Let's begin with an aspartate on our target, the bacterial FAD assembly factor SdhE. In the starting model, binder arginines meet its negative charge while leucines settle alongside, so charge pairing and hydrophobic packing converge on one residue.

Here is the target: MQDLKRLRWQCRRGVKELDAVLCAYLDSYYVASSPSDQHLFSELLALEDDLLIACFFAKNFPEKEELKPLVEKIRSTFVG

And here is our starting design, a 90-residue minibinder: QRRRRLLRRYLRLFMRLIRRLERRRERGDNEYINLKTVYNFFVFIVERFGGDNADDYLSFFRRNASASGGDRDSAIDIMRRILRELLRQQ

A model of the two together, with the target as the first chain:
């Protein structure tokens, strides 16, 4: 299991809408998610902010195929 | 002040997406970051910060992009100009 304190720091990008989405997923789903999904979330947090914005607010998909289902889940749950 | 600071941060991210689009065009076409991605984020910013004027900004974009023949670089320039005006109004 990843260090939740470290992950929460990584969710705070300084972009209000992005921070809210990332923190909401961490708080609501991360602990109960599979080890595979936990690893994928850490990889998602390693993306630069403009790519995260593209995924969540510009209707784009992450380049890495393995991240697409996680991005879709976060987007459908917390972005609308 | 806080709203203006957030808008400036979104504008920096918008310009980073444009630079990615330009680099990918230089290396050969890559659909990951394309003009639609840039446009979708432009719309997000205008709707977030444009207030009662958001529809006017989007209509201005559509008219001027059409008048320019739909050229990609012209569309990007029009989006940049609208966002600069939006920042000045904050």
């Amino acid at each position: 299991m990843q260090d939740l304190k470290r992950l929460r720091w990584q969710c705070r990008r300084g972009v209000k809408e992005l921070d809210a989405v990332l923190c909401a997923y961490l708080d609501s789903y991360y602990v109960a998610s599979s080890p595979s999904d936990q690893h994928l979330f850490s990889e998602l947090l390693a993306l630069e902010d403009d790519l995260l914005i593209a995924c969540f607010f510009a209707k784009n998909f992450p380049e890495k195929e393995e991240l697409k289902p996680l991005v879709e889940k976060i987007r459908s749950t917390f972005v609308g | 002040q806080r709203r203006r600071r957030l808008l400036r941060r979104y504008l920096r991210l918008f310009m980073r997406l444009i630079r990615r689009l330009e680099r990918r065009r230089e290396r050969g076409d890559n659909e990951y970051i394309n003009l639609k991605t840039v446009y979708n984020f432009f719309v997000f910013i205008v709707e977030r910060f444009g207030g009662d004027n958001a529809d006017d900004y989007l209509s201005f974009f559509r008219r001027n992009a059409s008048a320019s023949g739909g050229d990609r670089d012209s569309a990007i320039d029009i989006m940049r100009r609208i966002l600069r005006e939006l920042l000045r109004q904050q």

That aspartate is the target's Asp50. The binder's first helix runs past it and reaches target Gly14 to Glu17. A binder loop lies near target Leu51 and Glu63, and the second helix faces target Ile53, Phe57 and Asn60.

Computation supplies every structure here, and every verdict on whether binding improves, declines or holds; nothing is measured. Each trial mutates the best binder so far, which I'll call the reference, and is compared with it.

## Trial 1: positions 13 and 40

With p.Leu13Ala and p.Asn40Phe, the modelled interaction gets much weaker. Leu13, on the first helix, packs against target Asp49 and Asp50; alanine reaches only Asp50. On the second helix, phenylalanine still lies against target Ala58 and Lys59, but it cannot make asparagine's hydrogen bond to the Ala58 backbone. Either loss could matter, and extra packing elsewhere does not compensate.

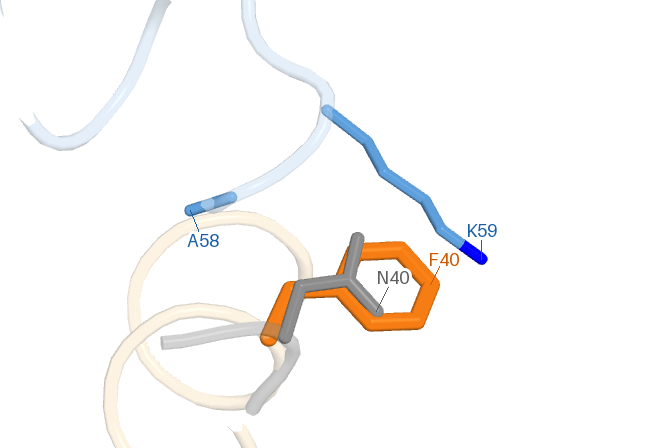
Here is p.Asn40Phe beside target Ala58 and Lys59, with the old side chain gray, the new one orange and target residues blue. These views use one predicted model apiece and draw its polar contacts as dashes; the text follows the consensus of the predictions, so the two can differ.

## Trial 2: positions 17, 18, 32 and 37

Next come p.Leu17Ala, p.Ile18Val, p.Tyr32Ser and p.Thr37Ala. The modelled interaction is far weaker, and the binder cannot be placed reliably. In the reference, Leu17 touches target Asp50, Tyr32 spreads over target Leu51 and Phe61 to Glu63, and Thr37 hydrogen-bonds to target Asn60. Ile18 has no lasting contact. Every replacement is smaller, so too much packing may disappear at once.

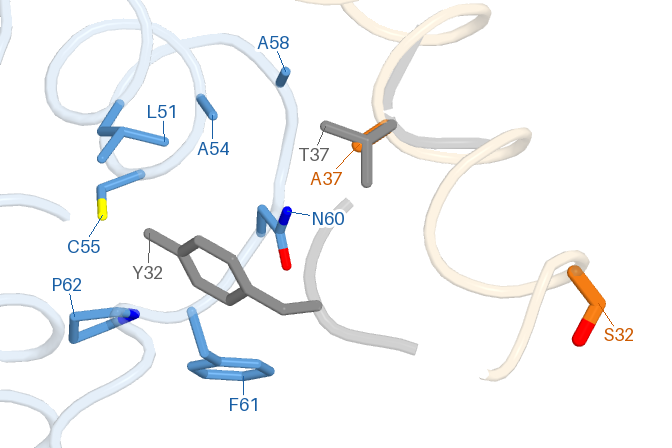
The p.Tyr32Ser and p.Thr37Ala mutations are overlaid on the reference pose near target Leu51, Asn60 and Phe61.

## Trial 3: positions 10, 17, 24 and 32

Combining p.Tyr10Arg, p.Leu17His, p.Arg24Glu and p.Tyr32Phe weakens the modelled interaction sharply. With no dependable pose, we can reason only from the old contacts. Tyr10 packs on target Val15 and hydrogen-bonds to target Glu17, while Arg24 pairs with target Glu63, which glutamate might repel. Histidine also adds polarity beside target Asp50, and the loop's ring loses its hydroxyl. We cannot separate these effects.

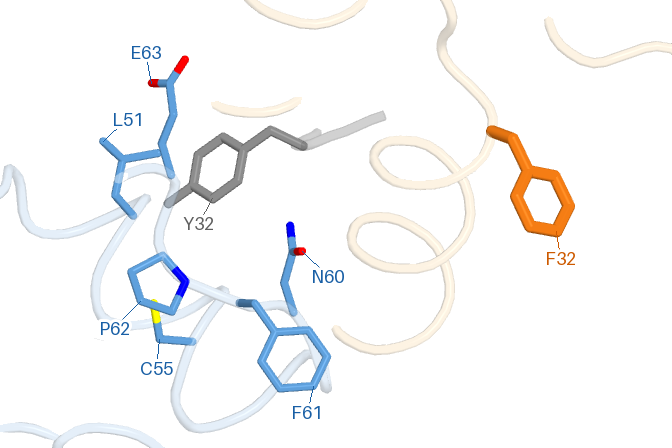
We see p.Tyr32Phe superimposed on the reference pose, with target Leu51, Phe61, Pro62 and Glu63.

## Trial 4: positions 33, 41, 44 and 48

Now take p.Ile33Tyr, p.Phe41Ile, p.Phe44Gln and p.Arg48Gln. The modelled interaction becomes much weaker, leaving the binder's position uncertain. Originally, Ile33 rests on target Leu51, Phe41 on target Ile53 and Phe44 on target Phe57, while Arg48 forms a salt bridge with target Glu17. The glutamines remove a ring and a charge as the other hydrophobic contacts change shape, any of which could contribute.

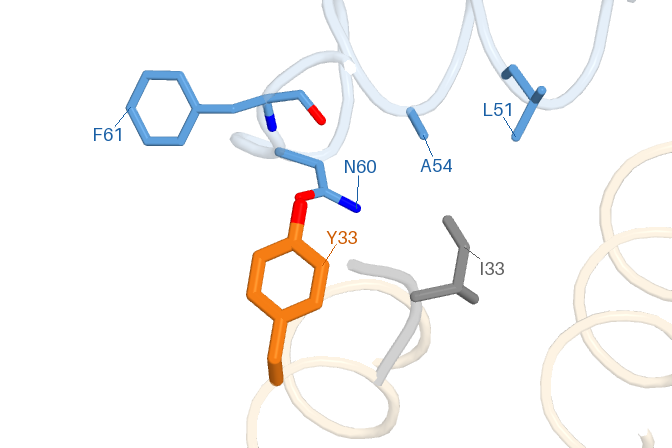
This overlay on the reference pose shows p.Ile33Tyr near target Leu51, Ala54 and Phe61.

## Trial 5: positions 6, 32, 37 and 48

The modelled interaction weakens under p.Leu6Arg, p.Tyr32Ser, p.Thr37Ala and p.Arg48Lys. Where Leu6 packs on target Lys16, arginine brings a like charge close, though it also pairs with target Glu17. Lys48 preserves the salt bridge to Glu17. Ser32 only grazes target Asn60, and Ala37 cannot hydrogen-bond to it. The thinner contact with this target loop is one plausible cause.

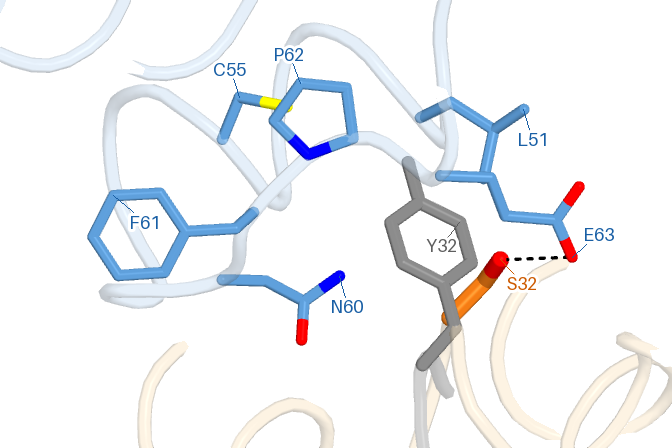
The view centers on p.Tyr32Ser, with target Leu51 and Asn60 through Glu63.

## Trial 6: positions 20 and 41

Two tyrosines, p.Arg20Tyr and p.Phe41Tyr, make the modelled interaction far weaker, and no convincing pose emerges. Arg20 bridges to target Glu48 and Asp50, a job that a neutral ring cannot do. At 41, tyrosine would bring a hydroxyl toward the hydrophobic target Ile53. Both are reasonable suspects.

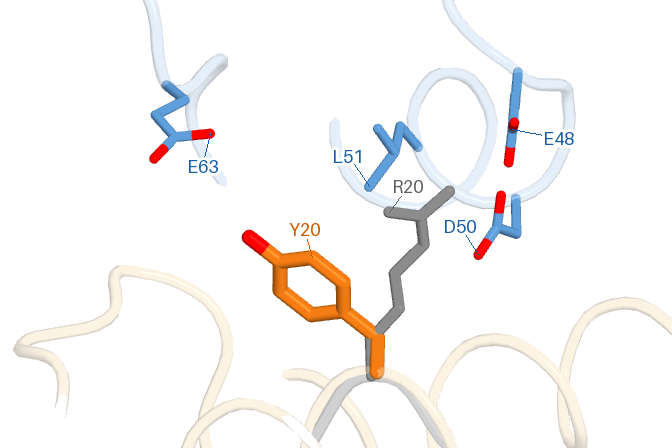
Laid onto the reference pose, p.Arg20Tyr appears with target Glu48, Asp50 and Leu51.

## Trial 7: positions 13, 16, 24 and 40

With p.Leu13Val, p.Arg16Gln, p.Arg24Lys and p.Asn40Gln, the modelled interaction weakens greatly and the placement is unreliable. Glutamine cannot reproduce Arg16's salt bridges to target Glu48 and Asp50. The other mutations preserve chemistry but alter reach, toward target Asp49, Glu63 and Ala58 respectively. Even an extra methylene can misalign a hydrogen bond, though no single cause is isolated.

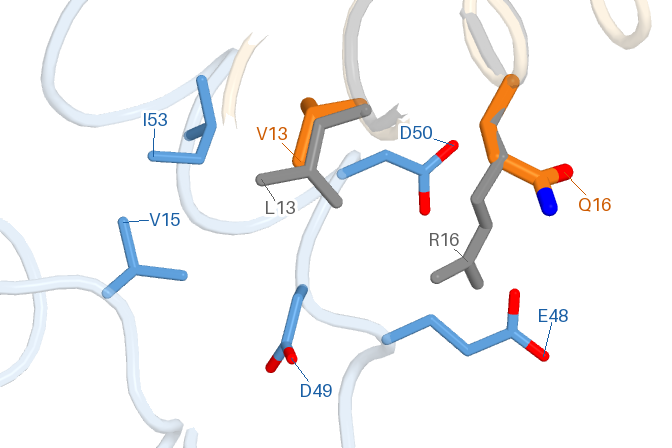
The reference pose frames an overlay of p.Leu13Val and p.Arg16Gln near target Glu48, Asp49 and Asp50.

## Trial 8: positions 9 and 34

Here we have p.Arg9Lys and p.Asn34Ser, and the modelled interaction gets stronger. Lys9 keeps the hydrogen bond to the backbone of target Gly14 but gives up arginine's packing on Gly14 and Val15. Loop position 34 has no regular target contact before or after. Elsewhere, Leu17 picks up target Ala54, and Arg24 loses its salt bridge. These contacts don't readily explain the gain. Both mutations enter the reference.

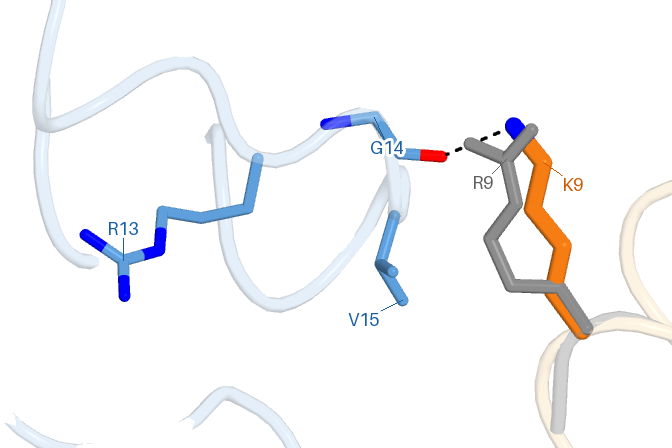
This close-up shows p.Arg9Lys with target Arg13, Gly14 and Val15.

## Trial 9: positions 37 and 44

Pairing p.Thr37Ala with p.Phe44Tyr leaves the modelled interaction much weaker. Alanine still touches target Asn60, without threonine's hydrogen bond or branched bulk. Tyr44 stays on target Phe57 but no longer packs on target Glu17. Alanine at 37 has appeared in weaker designs before, which makes it a suspect.

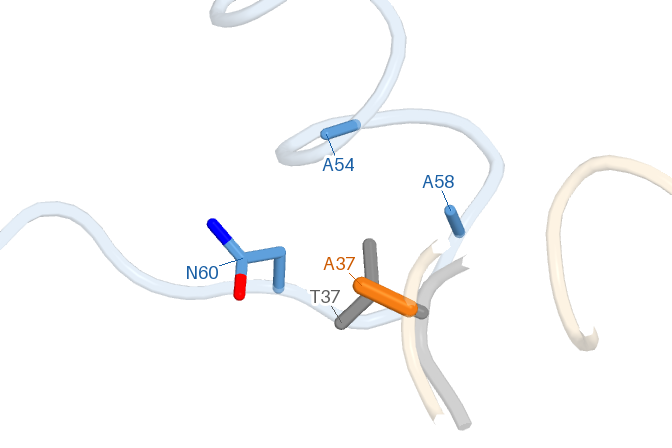
Here p.Thr37Ala is drawn with target Ala54, Ala58 and Asn60.

## Trial 10: positions 32 and 37

For p.Tyr32Ser and p.Thr37Ala, the modelled interaction comes out weaker. In this reference, Tyr32 only brushes target Asn60 and Glu63, so it has little packing to lose, and Ser32 makes a backbone hydrogen bond to Asn60. Ala37 again gives up threonine's bond to that residue. I infer that position 37 is the likelier cause.

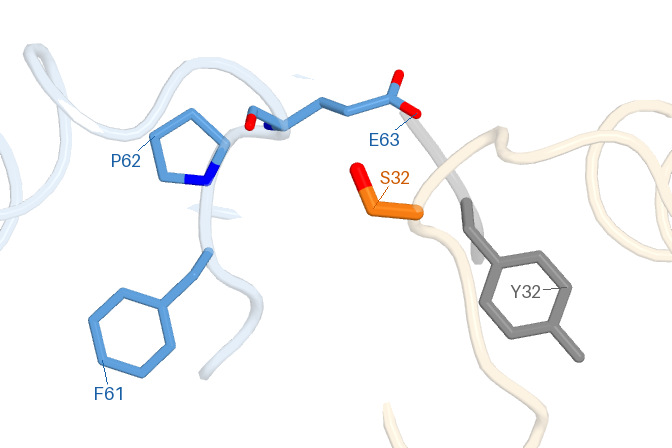
We see p.Tyr32Ser alongside target Phe61, Pro62 and Glu63.

## Trial 11: positions 20, 37, 41 and 48

Together, p.Arg20Lys, p.Thr37Ile, p.Phe41Leu and p.Arg48Lys leave the modelled interaction about the same. Lys20 still pairs with target Glu48 and Asp50, Lys48 with target Glu17, and Leu41 still packs on target Ile53. Notice that Ile37 touches target Asn60 without a hydrogen bond. Perhaps branched bulk, which threonine and isoleucine share, is what alanine lacks, although the other mutations could mask a cost. The reference stays.

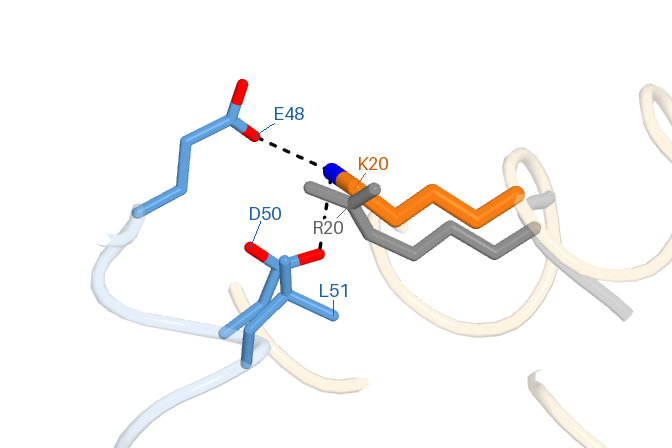
The p.Arg20Lys mutation appears with target Glu48, Asp50 and Leu51.

## Trial 12: positions 6, 22, 30 and 41

The modelled interaction holds roughly steady with p.Leu6Arg, p.Glu22Arg, p.Asn30Pro and p.Phe41Leu. Arg6 again sits between attraction to target Glu17 and repulsion from target Lys16, which may cancel. Position 22 makes no consistent target contact, and position 30 just skims target Glu63 either way. Leu41 keeps target Ile53, suggesting that a ring is optional there. We carry none of these forward.

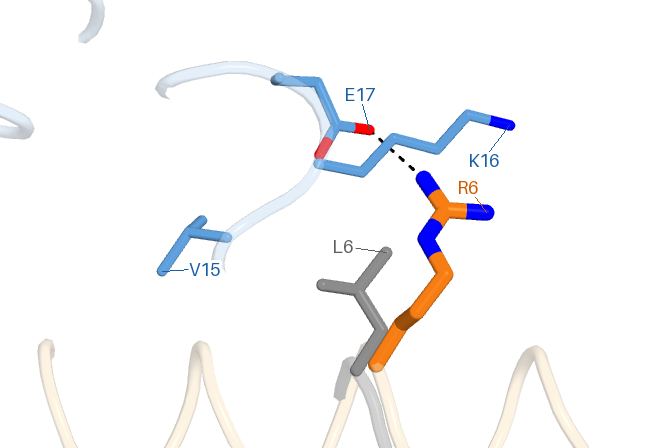
Here is p.Leu6Arg beside target Val15, Lys16 and Glu17.

## Trial 13: positions 17, 41, 44 and 48

Introducing p.Leu17Ala, p.Phe41Met, p.Phe44Tyr and p.Arg48Lys strengthens the modelled interaction. Ala17 withdraws from target Ala54 and scarcely reaches Asp50. Flexible Met41 packs on target Ala54 and Ala58 in place of Ile53, which the binder's Tyr10 now touches. Tyr44 retains target Phe57, and Lys48 keeps the salt bridge to target Glu17, without arginine's close approach to target Lys16.

The smaller residue at 17 may make room for this repacking, but credit belongs to the set, and all four join the reference. Tyrosine at 44 is tolerated here, adding to the suspicion of Ala37 in trial 9.

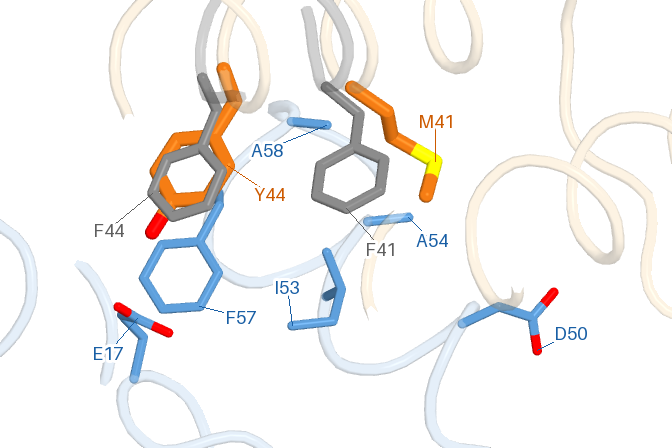
The p.Phe41Met and p.Phe44Tyr mutations are shown with target Ile53, Ala54, Phe57 and Ala58.

## Trial 14: positions 16 and 26

With p.Arg16Lys and p.Glu26Ala, the modelled interaction is essentially unchanged. The binder's new lysine keeps the salt bridge to target Glu48 and packs on Asp50, though it no longer bridges to it. Loop position 26 has no persistent contact with either side chain. Keeping a positive charge at 16 seems sufficient, and the reference stands.

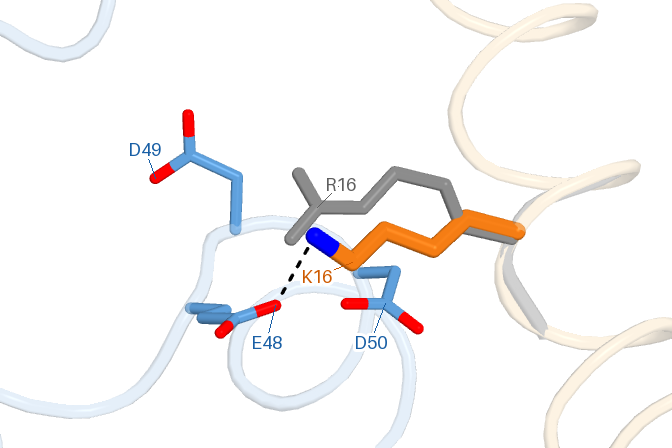
This view shows p.Arg16Lys with target Glu48, Asp49 and Asp50.

## Trial 15: positions 31 and 41

After p.Glu31Thr and p.Met41Gln, the modelled interaction is far weaker, with no trustworthy pose. Despite the like charge of target Glu63, the reference's Glu31 hydrogen-bonds to its backbone and packs on target Leu51; threonine may be too short for that. Glutamine resembles methionine in size but would place a polar amide against target Ala54 and Ala58. Either could be costly.

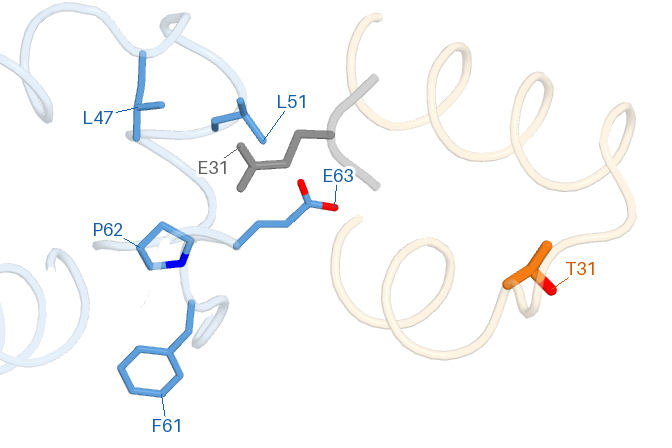
Superimposed on the reference pose, p.Glu31Thr is drawn with target Leu51, Pro62 and Glu63.

## Trial 16: positions 13, 29, 32 and 40

The set p.Leu13Lys, p.Asp29Glu, p.Tyr32Gln and p.Asn40Thr makes the modelled interaction much weaker, and the binder's placement is doubtful. Loop residues Asp29 and Tyr32 have little or no target contact to lose. Lysine might seem suited to target Asp49 and Asp50, but it replaces leucine's packing, while threonine may not reach the backbone of target Ala58. As in trials 1 and 7, positions 13 and 40 change together, so neither is isolated.

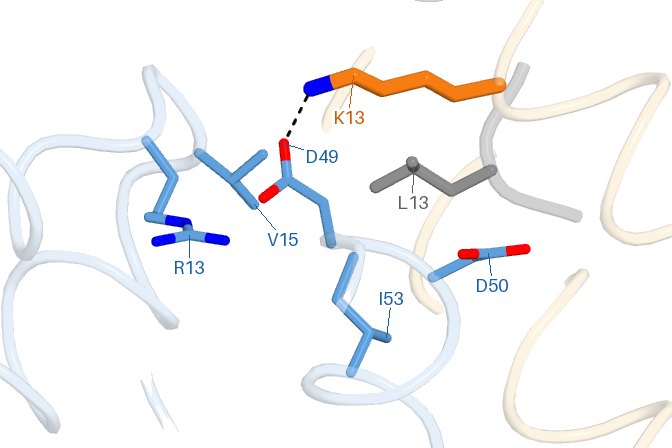
We see p.Leu13Lys with target Val15, Asp49, Asp50 and Ile53.

## Trial 17: positions 26 and 32

Under p.Glu26Ala and p.Tyr32Ser, the modelled interaction stays about level. Position 26 again lacks steady contact. Tyr32 hardly touches target Glu63, whereas serine hydrogen-bonds to it, perhaps offsetting contacts lost at binder Leu6, Arg16 and Ile33. Serine is thus tolerated here with Thr37 intact, supporting our reading of trial 10. The reference is retained.

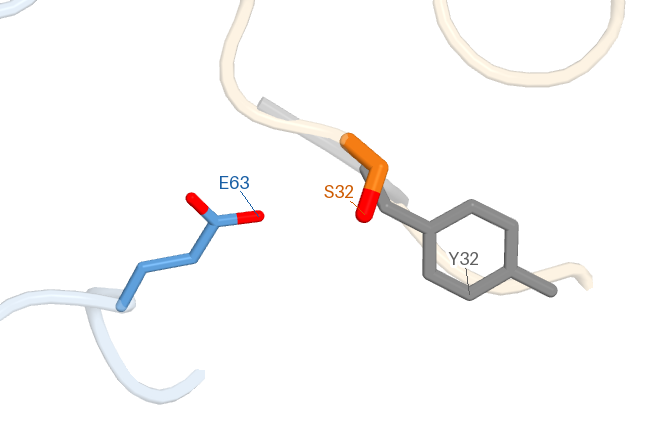
Here p.Tyr32Ser is shown with target Glu63.

## What this target wants

The best design overall comes from trial 13: QRRRRLLRKYLRLFMRAIRRLERRRERGDNEYISLKTVYNMFVYIVEKFGGDNADDYLSFFRRNASASGGDRDSAIDIMRRILRELLRQQ

It carries p.Arg9Lys, p.Leu17Ala, p.Asn34Ser, p.Phe41Met, p.Phe44Tyr and p.Arg48Lys. Its modelled interaction is stronger than the starting design's, and its interface is confidently predicted.

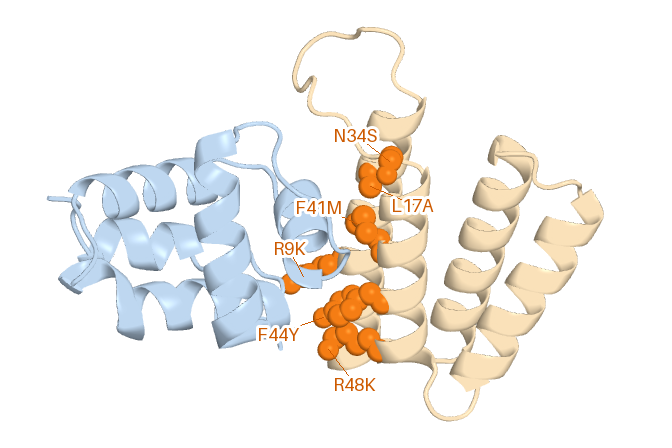
The whole final complex shows the target in pale blue, the binder in pale orange and the side chains changed from the start as orange spheres.

On the binder's first helix, the predictions favor arginine or lysine at 16 and 20, facing target Glu48 and Asp50, with Leu13 packed alongside. Lys9 bonds to the backbone of target Gly14, and Tyr10 joins hydrophobic packing to a hydrogen bond with target Glu17. In the loop, Glu31 and Ile33 cover target Leu51, while position 32 can be small.

On the second helix, they favor a branched residue at 37 against target Asn60, asparagine at 40 for the backbone of target Ala58, and a nonpolar side chain at 41, best seen as methionine alongside Ala17. Position 44 suits an aromatic ring against target Phe57, and 48 a positive charge for target Glu17.

Since mutations always come in groups, the warnings are inferences. The predictions argue against alanine at 37, polar groups at 41, removing the charge at 16, 20 or 48, and replacing Leu13 and Asn40 together.